The target is octanoyltransferase from Bacteroidota.

Target sequence: MESFRYHDLGRIAYADALEYQTAAFEVLLDAKATGKKEDNQLFFCEHLPVLTIGKSGKDSNLLIPEETLRERGVSFYHINRGGDITYHGPGQITGYPVFDLEYWNLGLKQYIHMLEETIIRFLSLYDLKGERLEGATGVWLDPEVPGRARKICAIGVKSSRFVTMHGFALNINTDLSYFSLINPCGFTDKGVTSLAMELGVPQDFELAKSQLRSIFMEIFA

Starting minibinder: MFSASQAAALRALAEIWITLLLRRSKLSDGQQARLRRRLERKVERFLRRLSRSSAGSDESEDEIRERSSRSLRRFVRRQYRREVRRARRQ

In silico complex, binder last:
Amino acid sequence: MESFRYHDLGRIAYADALEYQTAAFEVLLDAKATGKKEDNQLFFCEHLPVLTIGKSGKDSNLLIPEETLRERGVSFYHINRGGDITYHGPGQITGYPVFDLEYWNLGLKQYIHMLEETIIRFLSLYDLKGERLEGATGVWLDPEVPGRARKICAIGVKSSRFVTMHGFALNINTDLSYFSLINPCGFTDKGVTSLAMELGVPQDFELAKSQLRSIFMEIFA
Amino acid sequence: MFSASQAAALRALAEIWITLLLRRSKLSDGQQARLRRRLERKVERFLRRLSRSSAGSDESEDEIRERSSRSLRRFVRRQYRREVRRARRQ
């Protein structure tokens, strides 16, 4: 018996995925309010190029004009998740767990810790040591090595009455040049990376999703 | 033709939309149960039609999925409105 239903949405526009997340989120909130049960949902997807800025972000963290973004085919959204500005695009596994955390008796901090653990275990399949960095949510490589700290997975969530939305963005084959368009808050001395960059060759995106899904099933059993 | 996994994902998305629409409908539990079954049958027929119309396309699997998701959302919303109007006339 599985604790959540899994869906691979494939490549999808950010706005469309947000609508599905929001619908699933509202279903869980309504069910909780009425004492009914509905399934937790996990969506994986890959977005067309998009920049999103969360509640703690400022427009100044976007380093080029919005008109220039449009010309480059990059969408831009202000959204209601935690965190600052980030990038989603082809080659990135974007995951949206829409969970009622009370199913697992979790608080939000524990949930974020479990998301980080999921990514850390995934990276270990590739002999990479993913680590946490205090004060900087997400999964990092070499966070304690001067000049080498680099984020491989961004995490930003929203919750209401222990029901979550948004989630994580894990760089597999991501075109990291898009990160040059943004200045994530407090990270001017830190980089970004991807599985492909660390291993020196493009990775099997479908296999990566399958592996990550399996680890999700183990950790969120 | 849709793969089994594509069809399953589209069906799951339709179920989420149907659930949300029905919860907001103010219909009785009995009316909601009947309407859900009718909508689910319509979704299955619609998915088969979408699958057939996609068989000759040059689009990638992802492009078909994205277009199909938008079409399915519009279909579910339209059918929901029709079924609510039908229920009110009775």

Every structure and outcome here comes from a model's prediction, and none from an experiment.

The first design is A12Q+R23M+R65T. Binder A12 starts against target H7, R23 against target D30 and A31, and R65 against target G10. The combination is predicted to be unfavorable for binding. No reliable pose emerges and no single swap can be blamed, so the starting design remains the running best.

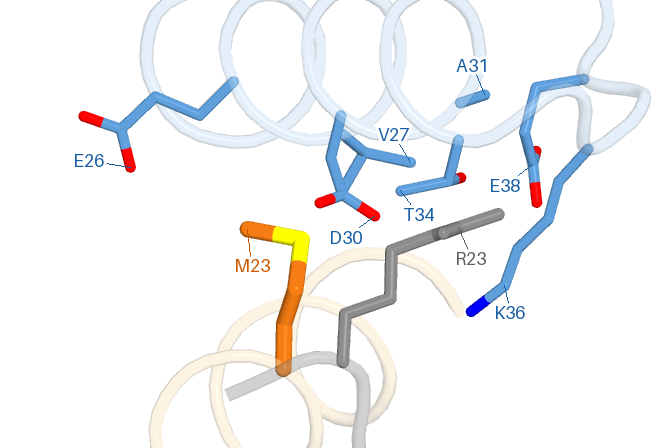
R23M near target D30, A31 and K36, with the old side chain gray, the new one orange and target residues blue. The close-ups each come from a single predicted structure, whose polar contacts are dashed; some don't hold up in repeat predictions, and the text doesn't count them.

R73F replaces a helix 3 arginine that forms salt bridges with target D16 and E19. The design underperforms the running best in the prediction. The phenylalanine rests on target I12, D16 and Y20, and binder R70 also loses its bridge to D16. A ring probably cannot replace charge pairing on this acidic patch.

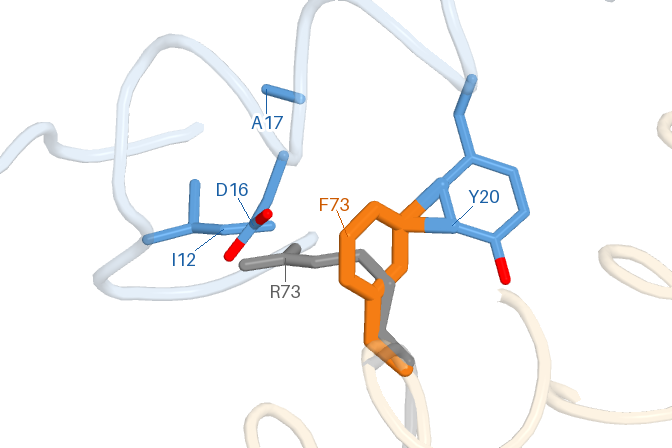
R73F near target I12, D16 and Y20, with the old binder overlaid on the new pose.

R65S alone shortens the helix 3 residue lying on target G10. This is a far stronger predicted hit and becomes the running best. The serine hydrogen-bonds to the backbone of target R11, while binder E66 and S69 pick up target L48 and I12. Removing a long, positive side chain beside R11 may let the helix settle better.

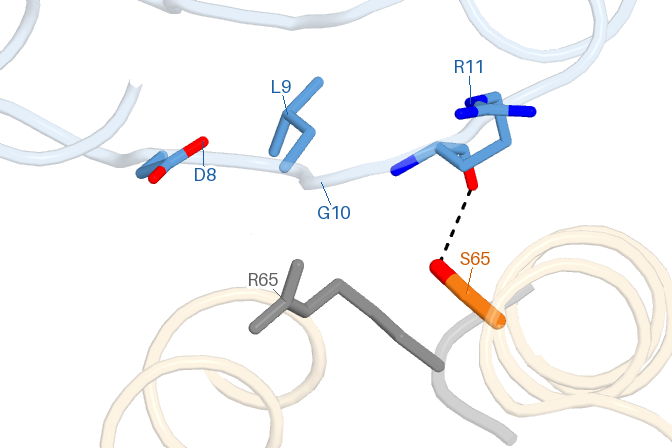
R65S beside target G10 and R11.

A9N+I16L+L20A changes helix 1, where A9 grazes target D8 and L9, I16 contacts target A23, A24, Q41 and F43, and L20 covers target A23, E26 and V27. In this model, the swaps leave the binder much worse at binding. N9 hydrogen-bonds to the target's D8 backbone, but L16 keeps only A24 and F43, and A20 only A23. Thinner hydrophobic packing, including the loss of target V27 at both positions 16 and 20 as a partner, is a plausible cause.

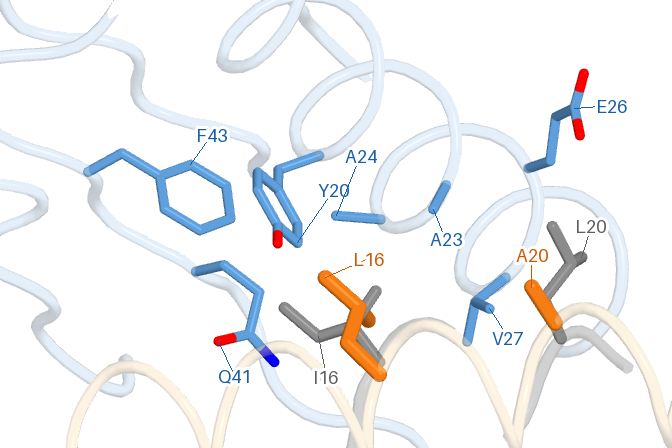
I16L and L20A facing target A23, A24, V27 and F43.

I16L+E66S+R73K pairs the same position 16 swap with changes to E66, which touches target L48, and R73, which now bridges to target D16 and contacts E19 and Y20. The result is a better predicted binder and the new running best. L16 sits on target A23, A24 and V27, S66 hydrogen-bonds to target D16, and K73 pairs with target E19. Shedding a negative charge near that acidic patch may help, though the credit belongs to the set.

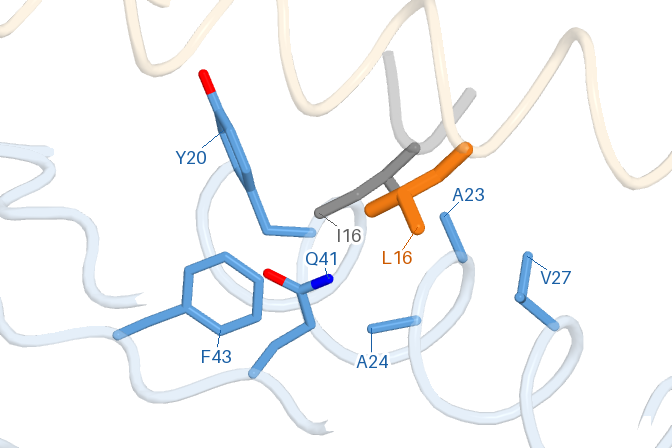
I16L among target A23, A24, V27 and F43.

In A9L+E61N+D62N, the outgoing A9 touches target Y20, E61 hydrogen-bonds to the backbone of target R11, and D62 rests on target I12 and L48. The set is computed to be very unfavorable for binding. Binder L9 moves to target H7 and L9, N61 has no lasting contact, and N62 only brushes the target loop. Either the weaker hold on that loop or the bulk at position 9 could be responsible.

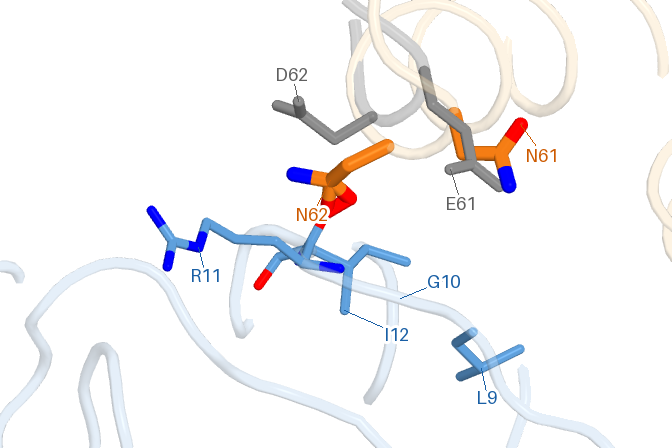
E61N and D62N near target G10, R11 and I12, with the old binder overlaid on the new pose.

L20F puts a ring where leucine lies on target E26 and V27. Its predicted standing is far below the running best. The pose shifts, F20 retains only E26, and binder S5 loses its hydrogen bond to the target's D8 backbone. The ring seems to fit poorly against this helix face.

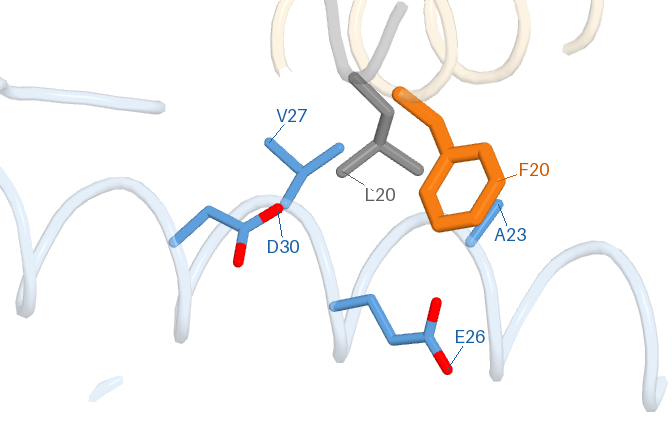
L20F beside target A23, E26 and V27.

L16F enlarges the residue seated on target A23, A24 and V27. The binder is a far weaker predicted hit than the running best. The model cannot place it with confidence, perhaps because the ring is too bulky for that seat.

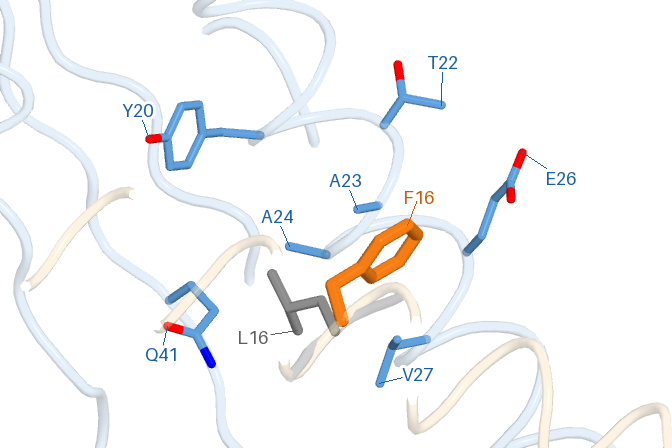
L16F near target A23, A24 and V27, with the variant overlaid on the earlier pose.

A12E+L20V+R23F alters A12 on target H7, L20 on target E26 and V27, and R23, which now touches target A31 and K36 and bridges to E38. In this model, the binder appears much worse at binding. Again there is no trustworthy pose, so contacts cannot tell us which swap matters.

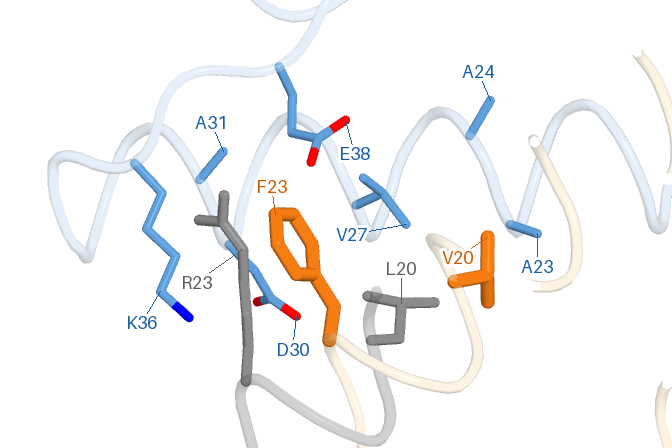
L20V and R23F near target V27, A31, K36 and E38.

A9M lengthens the alanine that touches target Y20. The prediction is a much worse binder. The methionine lies on target L9 instead, and binder S5, A12 and L16 lose target D8, H7 and A23, respectively. The same contacts vanish in the A9L design, suggesting that bulk here pushes helix 1 out of place.

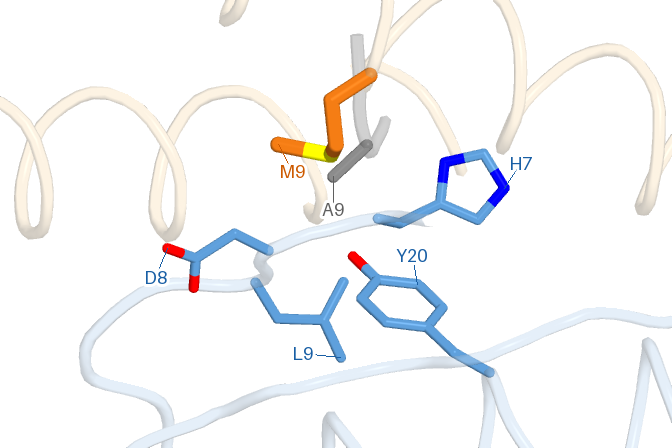
A9M among target H7, L9 and Y20.

S65H replaces a serine that by now only skims target I12. It is predicted to be favorable for binding and is carried forward as the running best. The histidine packs against target I12 and Y20 and hydrogen-bonds to the tyrosine, while binder A9 gains a backbone hydrogen bond to Y20 too. A compact polar ring seems to fill space that serine leaves open, without arginine's length.

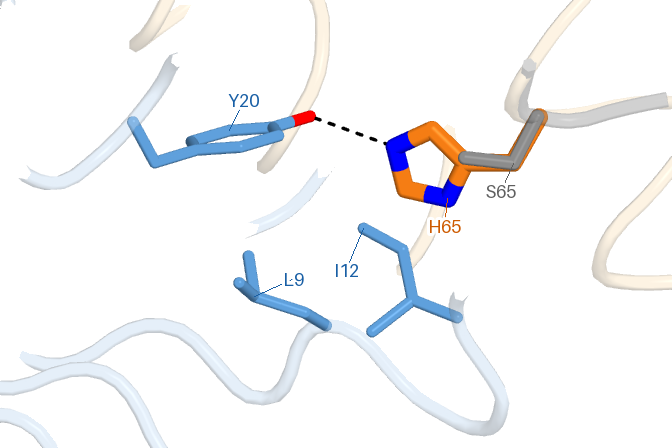
S65H beside target I12 and Y20.

E61D shortens the glutamate that leans on target R11 and hydrogen-bonds to its backbone. The design roughly matches the running best in the prediction and is not kept. The aspartate hardly reaches R11, so that hydrogen bond appears dispensable, at least while the charge remains.

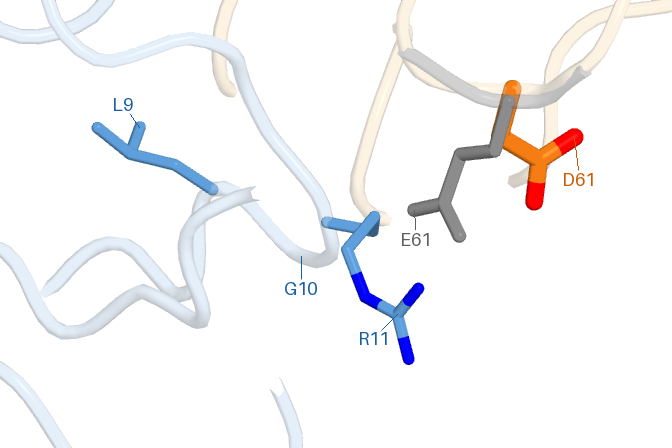
E61D near target G10 and R11.

L16Y brings a tyrosine to the leucine's place on target A23, A24 and V27. This is a far weaker predicted hit than the running best. Y16 contacts target A24, Q41 and F43, and the salt bridges from binder E15 to target R5 and binder R24 to target D30 disappear. As with phenylalanine, the ring probably disturbs how helix 1 lies.

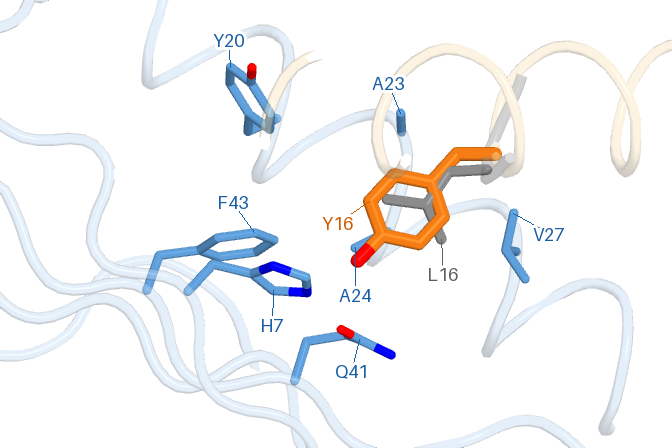
L16Y among target A24, V27, Q41 and F43.

D29E lengthens a helix 2 residue paired with target K36. In this model, the binder appears no better or worse at binding, and D29 stays. Glutamate makes the same salt bridge, so either length seems to serve.

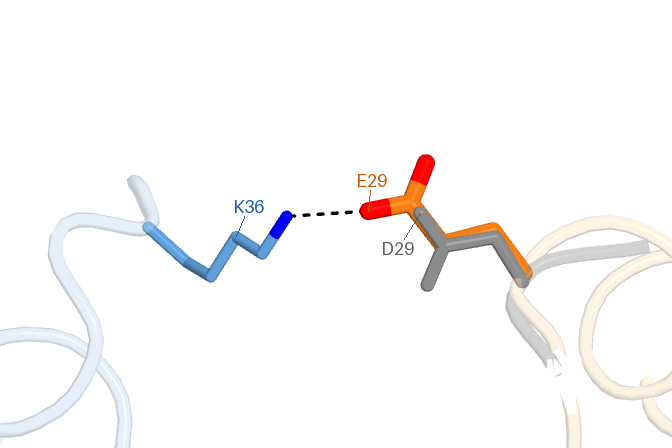
D29E beside target K36.

S5N+L13A+L16F changes S5, hydrogen-bonded to the backbone of target D8, L13 on target Y20, and L16 on target A23, A24 and V27. The outcome is a much worse predicted binder. In a shifted pose, N5 loses D8, A13 still touches Y20, and F16 spreads across target H7, Y20, A23, A24, Q41 and F43. That broad contact may come at the expense of the helix's fit, since binder A9 and A12 lose target Y20 and H7.

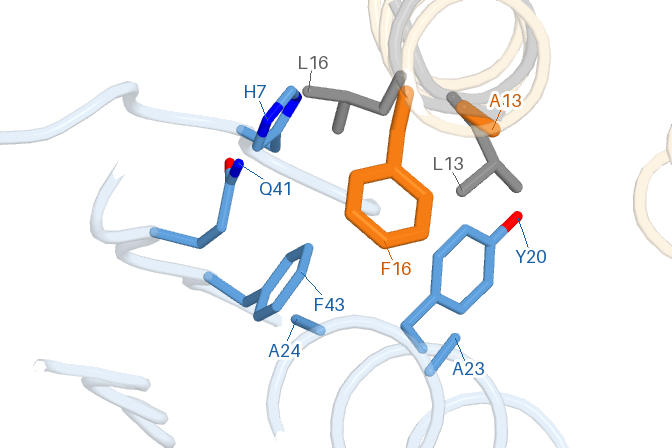
L13A and L16F near target H7, Y20 and F43, with the old binder overlaid on the new pose.

A12V adds a little bulk to the residue against target H7. It is predicted to be neutral for binding and is not kept. Valine makes the same contact, suggesting there is room for it but little to gain.

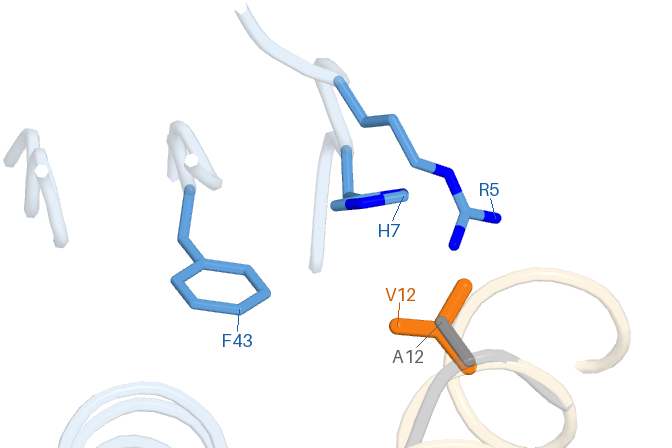
A12V near target R5, H7 and F43.

The best design overall carries I16L+R65H+E66S+R73K. It has a confidently modelled interface and is predicted to bind far better than the start.

Final minibinder: MFSASQAAALRALAELWITLLLRRSKLSDGQQARLRRRLERKVERFLRRLSRSSAGSDESEDEIHSRSSRSLKRFVRRQYRREVRRARRQ

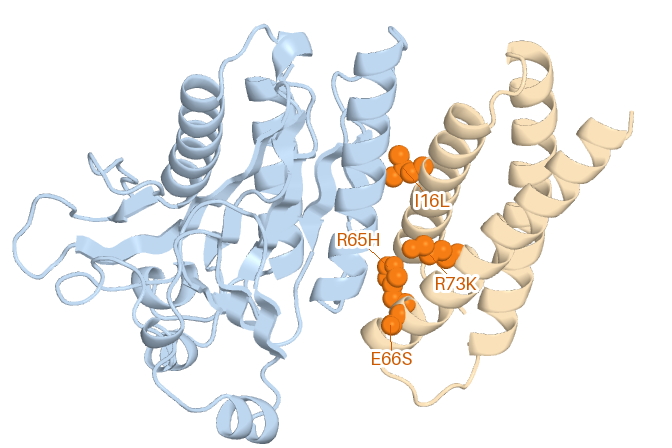
The final complex, with the target pale blue, the binder pale orange and side chains that differ from the start as orange spheres.

On binder helix 1, the predictions favor leucines at 16 and 20 over target A23 and V27, alanine at 9 against target Y20, and alanine or valine at 12 against target H7. They disfavor aromatic rings at 16 or 20 and long side chains at 9. Around that core, the best model pairs binder E15, R23 and R24 with target R5, E38 and E26/D30, though none of these is tested alone. Either acidic residue at binder 29 suits target K36.

On helix 3, the predictions favor histidine at 65, reaching target I12 and Y20, over serine and especially arginine. Facing target D16 and E19, they favor serine at 66 and lysine at 73, which arrive together with L16, and disfavor phenylalanine at 73. Position 61 accepts either acid, while making both 61 and 62 neutral remains suspect but is not tested in isolation.